Biochemist: The target is an HK97 gp10 family phage protein from Gammaproteobacteria.

Target sequence: MMDIEGYIKALEKARNALDQAADKILDEATKLRSEYWSSATSEDEKARYSFNVVKQESTIRIRWARMTPFRKAGGDIYRVVPKYLTINKGETYPVSKFKDAGPRELSLIVMYEAQLTTLRAELKKNRSIRQLISRRITENKKLL

Starting minibinder: MKLTKEQRALRRKIKEDLKEIIKLILEFIKSLIKHMSGSGGSKASLKELMKFIVDAVEELMKEFEEEEEEE

The predicted pose of the binder on its target:
Amino acid sequence: MMDIEGYIKALEKARNALDQAADKILDEATKLRSEYWSSATSEDEKARYSFNVVKQESTIRIRWARMTPFRKAGGDIYRVVPKYLTINKGETYPVSKFKDAGPRELSLIVMYEAQLTTLRAELKKNRSIRQLISRRITENKKLL
Amino acid sequence: MKLTKEQRALRRKIKEDLKEIIKLILEFIKSLIKHMSGSGGSKASLKELMKFIVDAVEELMKEFEEEEEEE
């Protein structure tokens, strides 16, 4: 007789492994964010765009935003607010989304977006397998 | 309790589902290693993740192998 509790435990371990893999992808994206920003703002250049890496439960999203400074009275920058760009299809932001980026910044955006596209594809594969495992866990728990 | 015809059919479906899950995980790991080994990530950190995932897959395979012994 199959041990249903043992099967569920094995599925949970596999799901945990996928979560740790997703965390490694998150770490890589976070490192890329720091590298992008350092490059984009080097030589006193004004960078208009950055991307953000957000983890919400089991979902990781890598989204480009226009970084908009808000100024208080007196002209000092009060804070910087991200205005996130939309992506309609696929896992790649088209160049046209970065309308007021200068040529140097745009070149950096293209270079980093290529790497981010790869990470988004891996995250999608990870999530698809995780959802399958979670469904099997739920279905097998009903047999208890 | 002795296995009924329905219980044997359910075990075969679970076994096929497990095979599919293992295959998908292994394909994902191959893809991840390919795409992240050339990045700024540490190869040591990637090796530890790979070992952890392989261990999880081996545990899944133990459940599969134990069922085959009953055949």

Structural biologist: Every structure and outcome here comes from comparing computed predictions, not from measurement.

Biochemist: The first candidate makes binder mutations L10→R, F28→T, L32→K and E63→I. What happens?

Structural biologist: F28 nestles among target L18, A21, E122, K125, N126 and I129, and L32 meets target I25 and E122; the others contribute little contact. The candidate ranks far worse, with no reliable placement. Shrinking one hydrophobic side chain and charging another may be responsible.

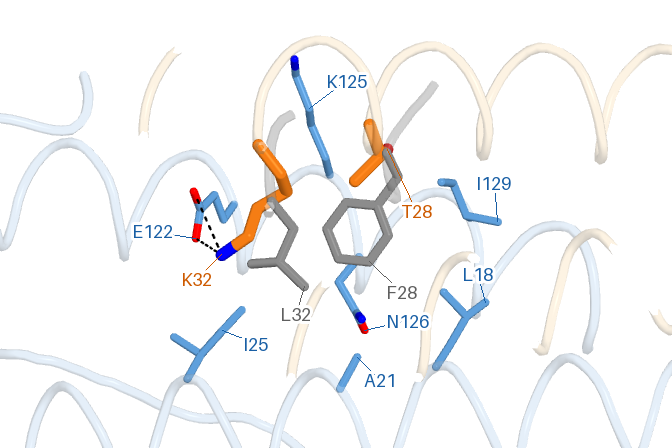
F28→T and L32→K near target I25, E122 and I129, with old side chains gray, new ones orange and target residues blue. In every panel, a dashed line is a polar contact in that particular model; the description keeps to bonds found in a majority of the models.

Biochemist: What about S39→N and F52→Q?

Structural biologist: Loop residue S39 grazes target E28, and F52 has no steady partner. Predicted affinity is essentially unchanged. Both replacements only brush the target, suggesting peripheral positions in this pose.

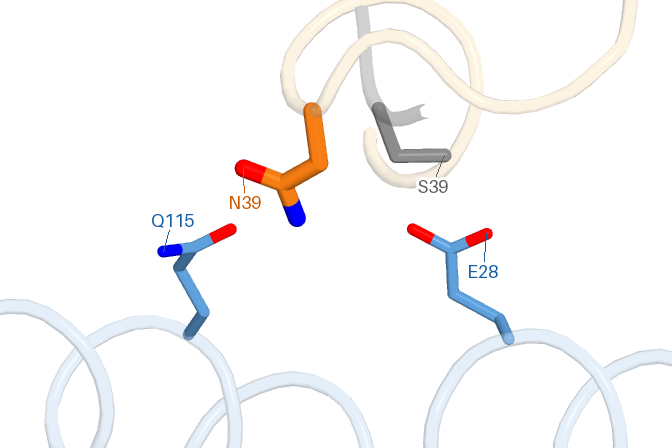
S39→N near target E28 and Q115.

Biochemist: And I14→F with F28→H?

Structural biologist: In the first helix, I14 touches target M2 and Y7, while F28 fills the site around target E122 and N126. This ranks better and becomes the baseline. F14 additionally reaches target D3 and I4, and H28 hydrogen-bonds to E122 and N126. Broader packing could help, as could matching a polar ring to polar neighbors.

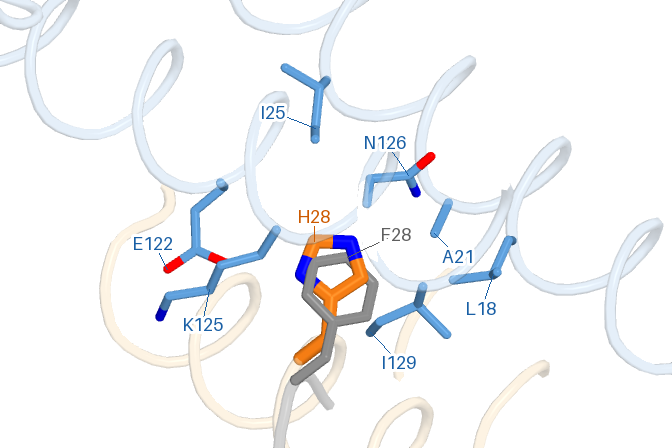
F28→H near target E122, K125 and N126.

Biochemist: On that baseline, Q7→E and E66→K?

Structural biologist: Neither original residue holds a target contact, and the ranking stays about level. The replacements find no partners either, which probably explains it.

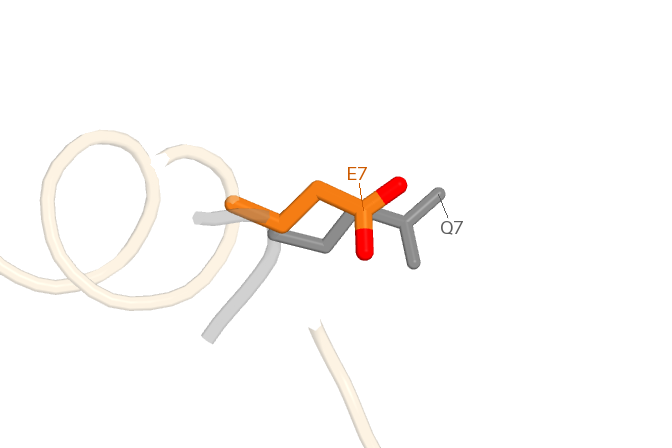
Q7→E, with no target residue close enough to draw.

Biochemist: How about L32→V, M36→F, S37→K and L46→A?

Structural biologist: L32 and M36 share target I25, S37 skims target E28 and K31, and L46 meets target A21 and K24. Predicted affinity decreases. V32 keeps its partners and F36 lies against target K24 and E28, but K37 and A46 disengage. Thinner packing along the second helix may contribute.

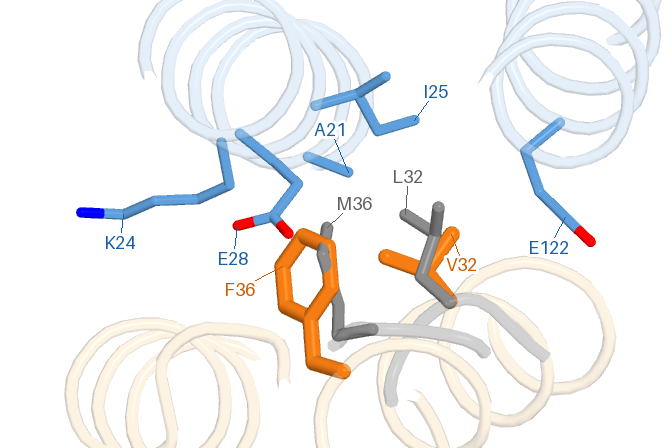
M36→F and L32→V near target K24, I25, E28 and E122.

Biochemist: What do L24→F and L49→M do?

Structural biologist: L24 rests on target I129, and L49 on target A17 and Q20. The candidate is less likely to bind, by the model. Both replacements keep those partners and M49 adds target A21, though binder E67 loses a hydrogen bond to target M1's backbone. The contacts offer no clear explanation.

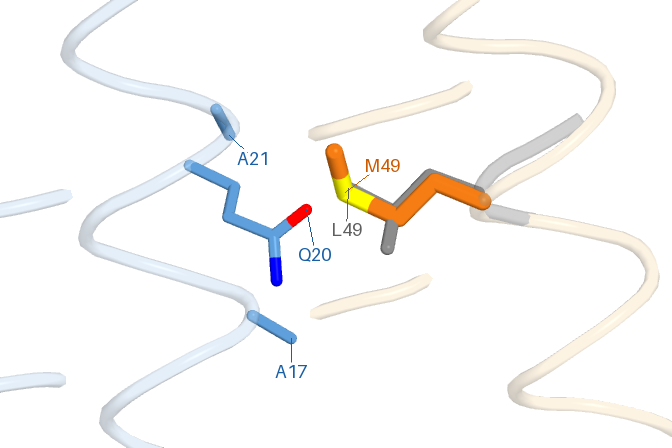
L49→M near target A17, Q20 and A21.

Biochemist: And F14→M, H28→K, S31→R and L32→W?

Structural biologist: F14 covers the target's N-terminal region, while H28, S31 and L32 converge on target E122. This ranks far worse, and no trustworthy complex emerges. Three longer or bulkier side chains may overcrowd that patch, despite attractive charges.

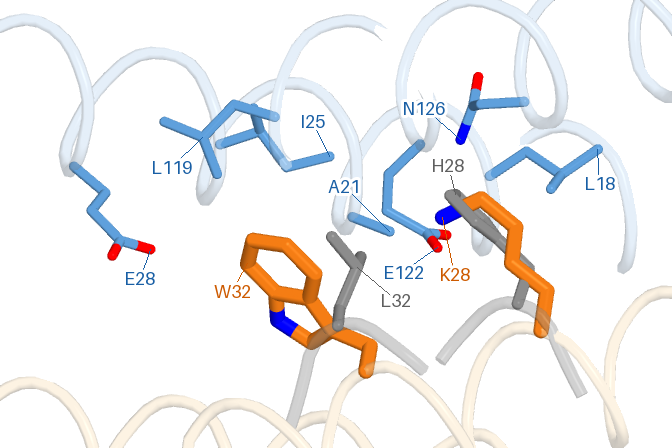
H28→K and L32→W near target I25, E122 and N126.

Biochemist: What about L32→V, S45→T, L49→I and E66→K?

Structural biologist: L32 touches target I25 and E122, S45 target K24, and L49 target A17 and Q20; E66 is unengaged. Predicted affinity increases, and all four join the baseline. The binder shifts: V32 keeps E122, T45 hydrogen-bonds to target E28, I49 meets K24 and I25, and K66 forms a salt bridge with target D3. The second helix may sit better, though no single mutation can take credit.

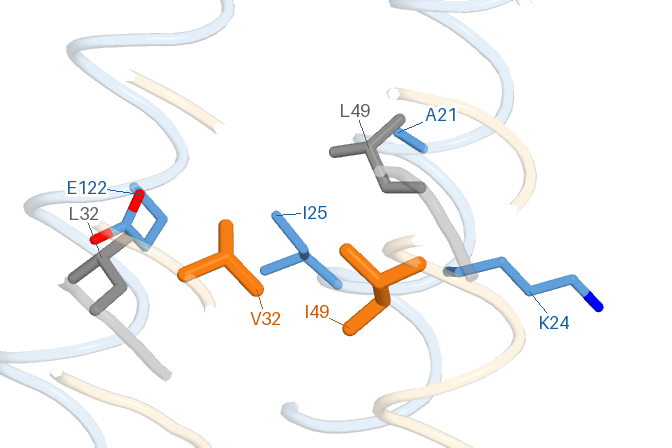
L49→I and L32→V near target K24, I25 and E122, with the old binder overlaid on the new pose.

Biochemist: From there, F14→D and F52→I?

Structural biologist: F14 now contacts target M2, I4, Y7 and N140, and F52 target Q20, A21 and K24. Predicted affinity decreases sharply. In a shifted pose, I52 disengages, while D14 pairs with target R136 and hydrogen-bonds to N140 but abandons M2 and I4. The new polar bonds apparently cannot replace the lost packing.

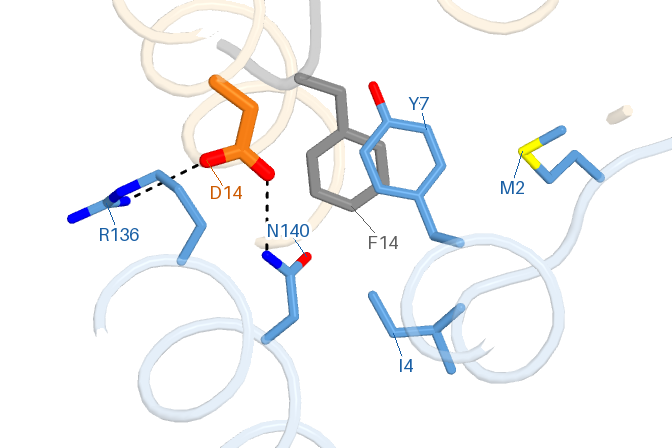
F14→D near target Y7, R136 and N140.

Biochemist: How do D17→N and G41→N fare?

Structural biologist: D17 forms a salt bridge with target R136, and loop residue G41 grazes target E28. The pair ranks far worse. N17 still touches R136 without the bridge, N41 has no partner, and the pose moves. Losing the charge is a plausible cause, although replacing a flexible glycine could also matter.

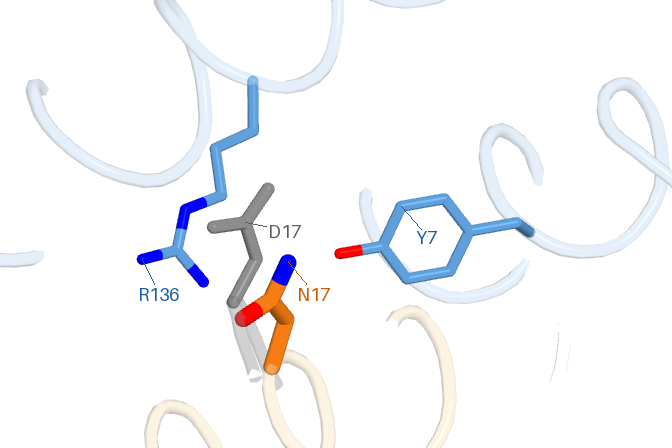
D17→N near target Y7 and R136.

Biochemist: And F14→V with F52→M?

Structural biologist: The two rings cover the target patches around Y7 and A21, respectively. Binding becomes much less likely, by the model. V14 retains only Y7, M52 loses contact, and the binder shifts, probably because both patches are less well filled.

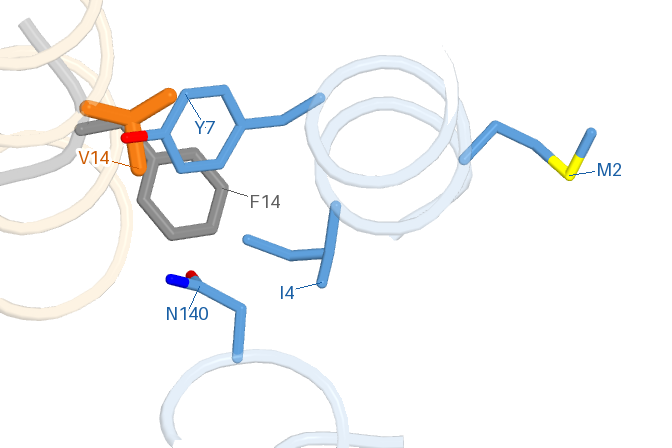
F14→V near target M2, I4, Y7 and N140.

Biochemist: What about S39→L and I49→L?

Structural biologist: S39 has no lasting contact, while I49 sits against target K24 and I25. This ranks worse. L39 stays unengaged, L49 returns to target A17 and Q20, and binder K66 loses its salt bridge. That suggests isoleucine's branching helps position the second helix.

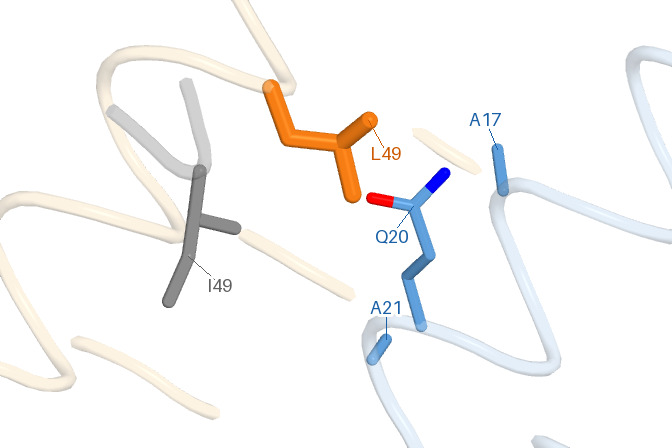
I49→L near target A17, Q20 and A21, with the old binder overlaid on the new pose.

Biochemist: Suppose the mutations are Q7→E, F14→Q, E48→T and F52→I?

Structural biologist: Q7 and F14 share target M2, E48 pairs with target K24, and F52 also touches K24. Predicted affinity holds roughly steady. T48 lacks the salt bridge, but Q14 keeps target M2 and Y7 and hydrogen-bonds to target N140, while I52 finds target A17 and Q20. These contacts may offset the losses.

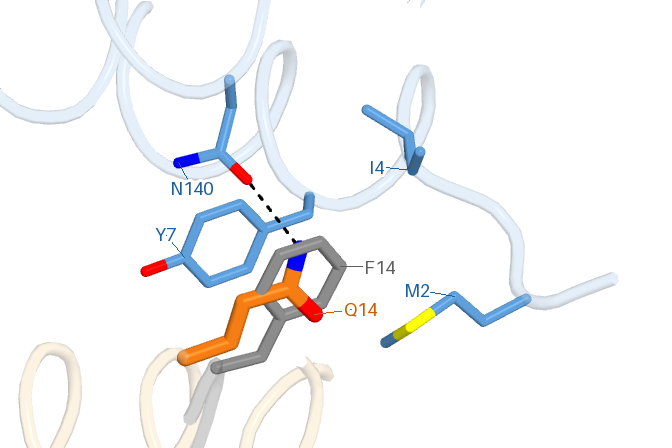
F14→Q near target M2, I4, Y7 and N140.

Biochemist: And D17→V, S42→F, E48→D and A56→I?

Structural biologist: D17 and E48 pair with target R136 and K24, S42 skims target E28 and K31, and A56 tucks against target A14 and L18. The candidate ranks far worse. F42 leans on E28, but both salt bridges vanish and I56 moves to target K13 as the pose changes. Lost charge pairing and added bulk are both plausible causes.

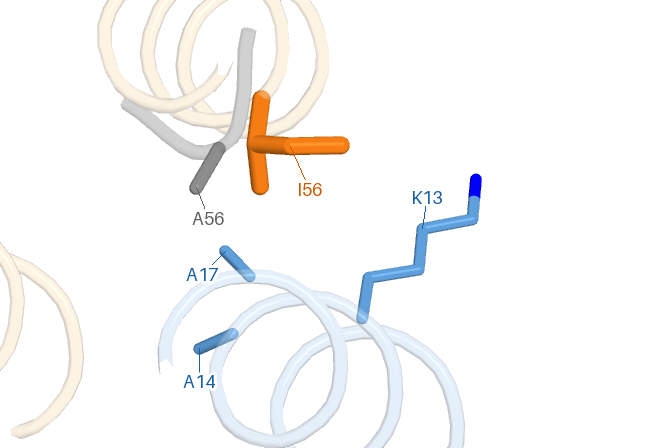
A56→I near target K13, A14 and A17, with the old binder overlaid on the new pose.

Biochemist: What about F14→L, S31→G, M36→F and F52→I?

Structural biologist: F14 and F52 occupy their patches around target Y7 and A21, S31 hydrogen-bonds to target E122, and M36 touches target L119. The ranking hardly moves. G31 loses the hydrogen bond, but L14 keeps target M2 and Y7, F36 meets target E28, and I52 reaches target A17 and Q20. Enough packing seems to survive.

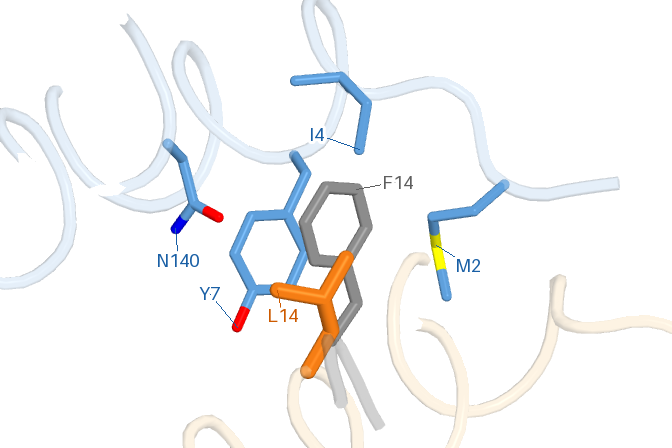
F14→L near target M2, I4, Y7 and N140.

Biochemist: How about S31→N and A56→M?

Structural biologist: S31 contacts target E122 and K125, and A56 target A14 and L18. Predicted affinity decreases. N31 preserves the hydrogen bond to E122, while M56 ends up on target K13 in a shifted pose. This echoes isoleucine there, suggesting that a small residue lets the helix sit close.

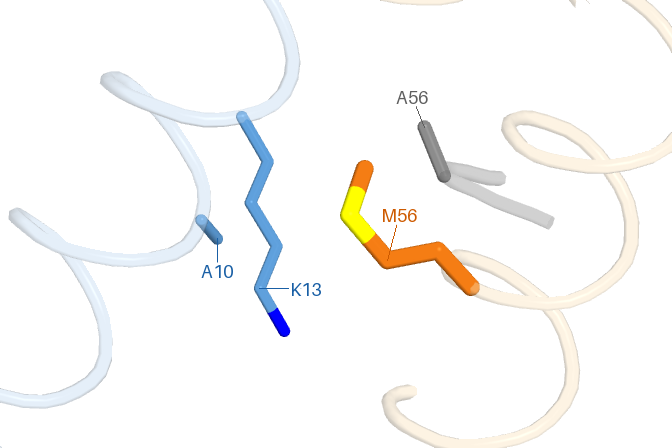
A56→M near target A10 and K13, with the old binder overlaid on the new pose.

Biochemist: And F14→M with S31→E?

Structural biologist: F14 spans target M2, I4, Y7 and N140, and S31 hydrogen-bonds to target E122. By the model, this candidate is far less likely to bind. The pose shifts, M14 keeps only I4 and Y7, and E31 puts a negative charge beside E122. Repulsion probably compounds the reduced packing.

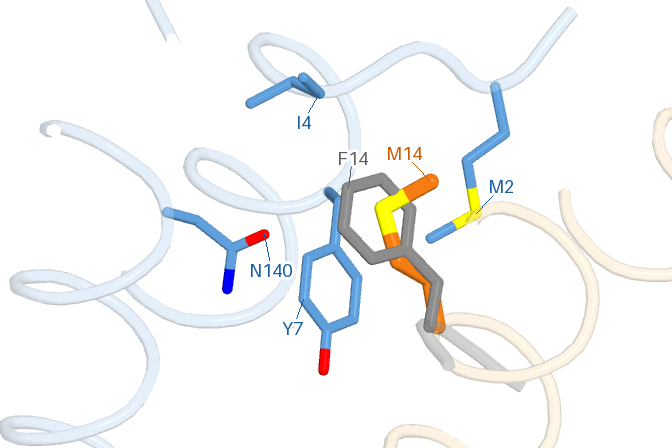
F14→M near target M2, I4, Y7 and N140.

Biochemist: What do Q7→E and I49→T do?

Structural biologist: Q7 rests on target M2, and I49 on target K24 and I25. Predicted affinity decreases steeply. E7 disengages, T49 only brushes K24, and binder K66 loses its salt bridge. Since Q7→E appears in two neutral candidates, the smaller, polar threonine is the likelier cause.

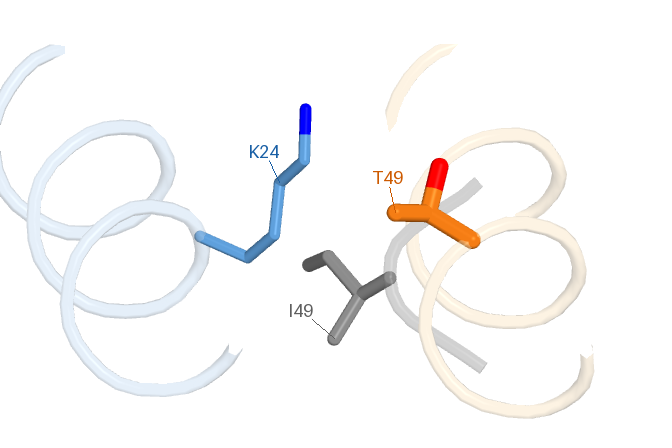
I49→T near target K24, with the old binder overlaid on the new pose.

Biochemist: Which design is best overall?

Structural biologist: The baseline carrying I14→F, F28→H, L32→V, S45→T, L49→I and E66→K. It ranks far better than the start, with a confidently predicted interface.

Final sequence: MKLTKEQRALRRKFKEDLKEIIKLILEHIKSVIKHMSGSGGSKATLKEIMKFIVDAVEELMKEFEKEEEEE

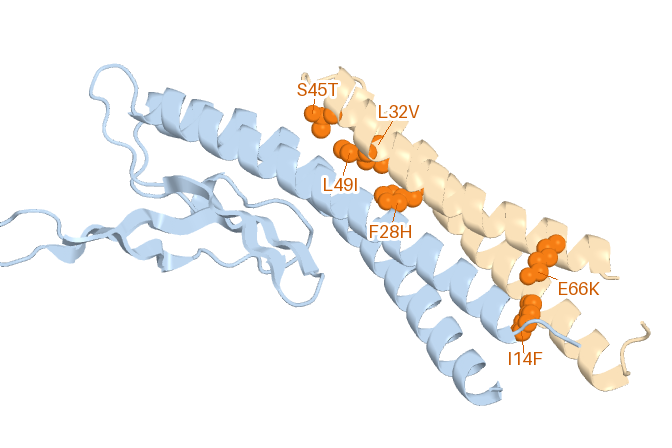
The final complex, with the target pale blue, the binder pale orange and side chains that differ from the start as orange spheres.

Biochemist: So what does this target want from a binder?

Structural biologist: The predictions favor two helices that combine hydrophobic packing with well-placed polar partners, although grouped mutations leave individual roles inferred. On the first helix, position 14 does best reaching both target M2 and Y7, as phenylalanine does; leucine and glutamine manage it in neutral combinations. The favored designs also have aspartate at 17 for target R136, histidine at 28 for target E122 and N126, a small uncharged residue at 31, and a modest hydrophobic one at 32.

On the second helix, the predictions favor isoleucine at 49 against target K24 and I25, a residue at 52 that stays in contact near target Q20, and alanine at 56 against target A14 and L18. Binder T45 and K66 add polar links to target E28 and D3. The changes to avoid, by the model, are neutralizing position 17, putting valine or aspartate at 14, crowding target E122 or facing it with an acid, making 49 small and polar, and enlarging 56.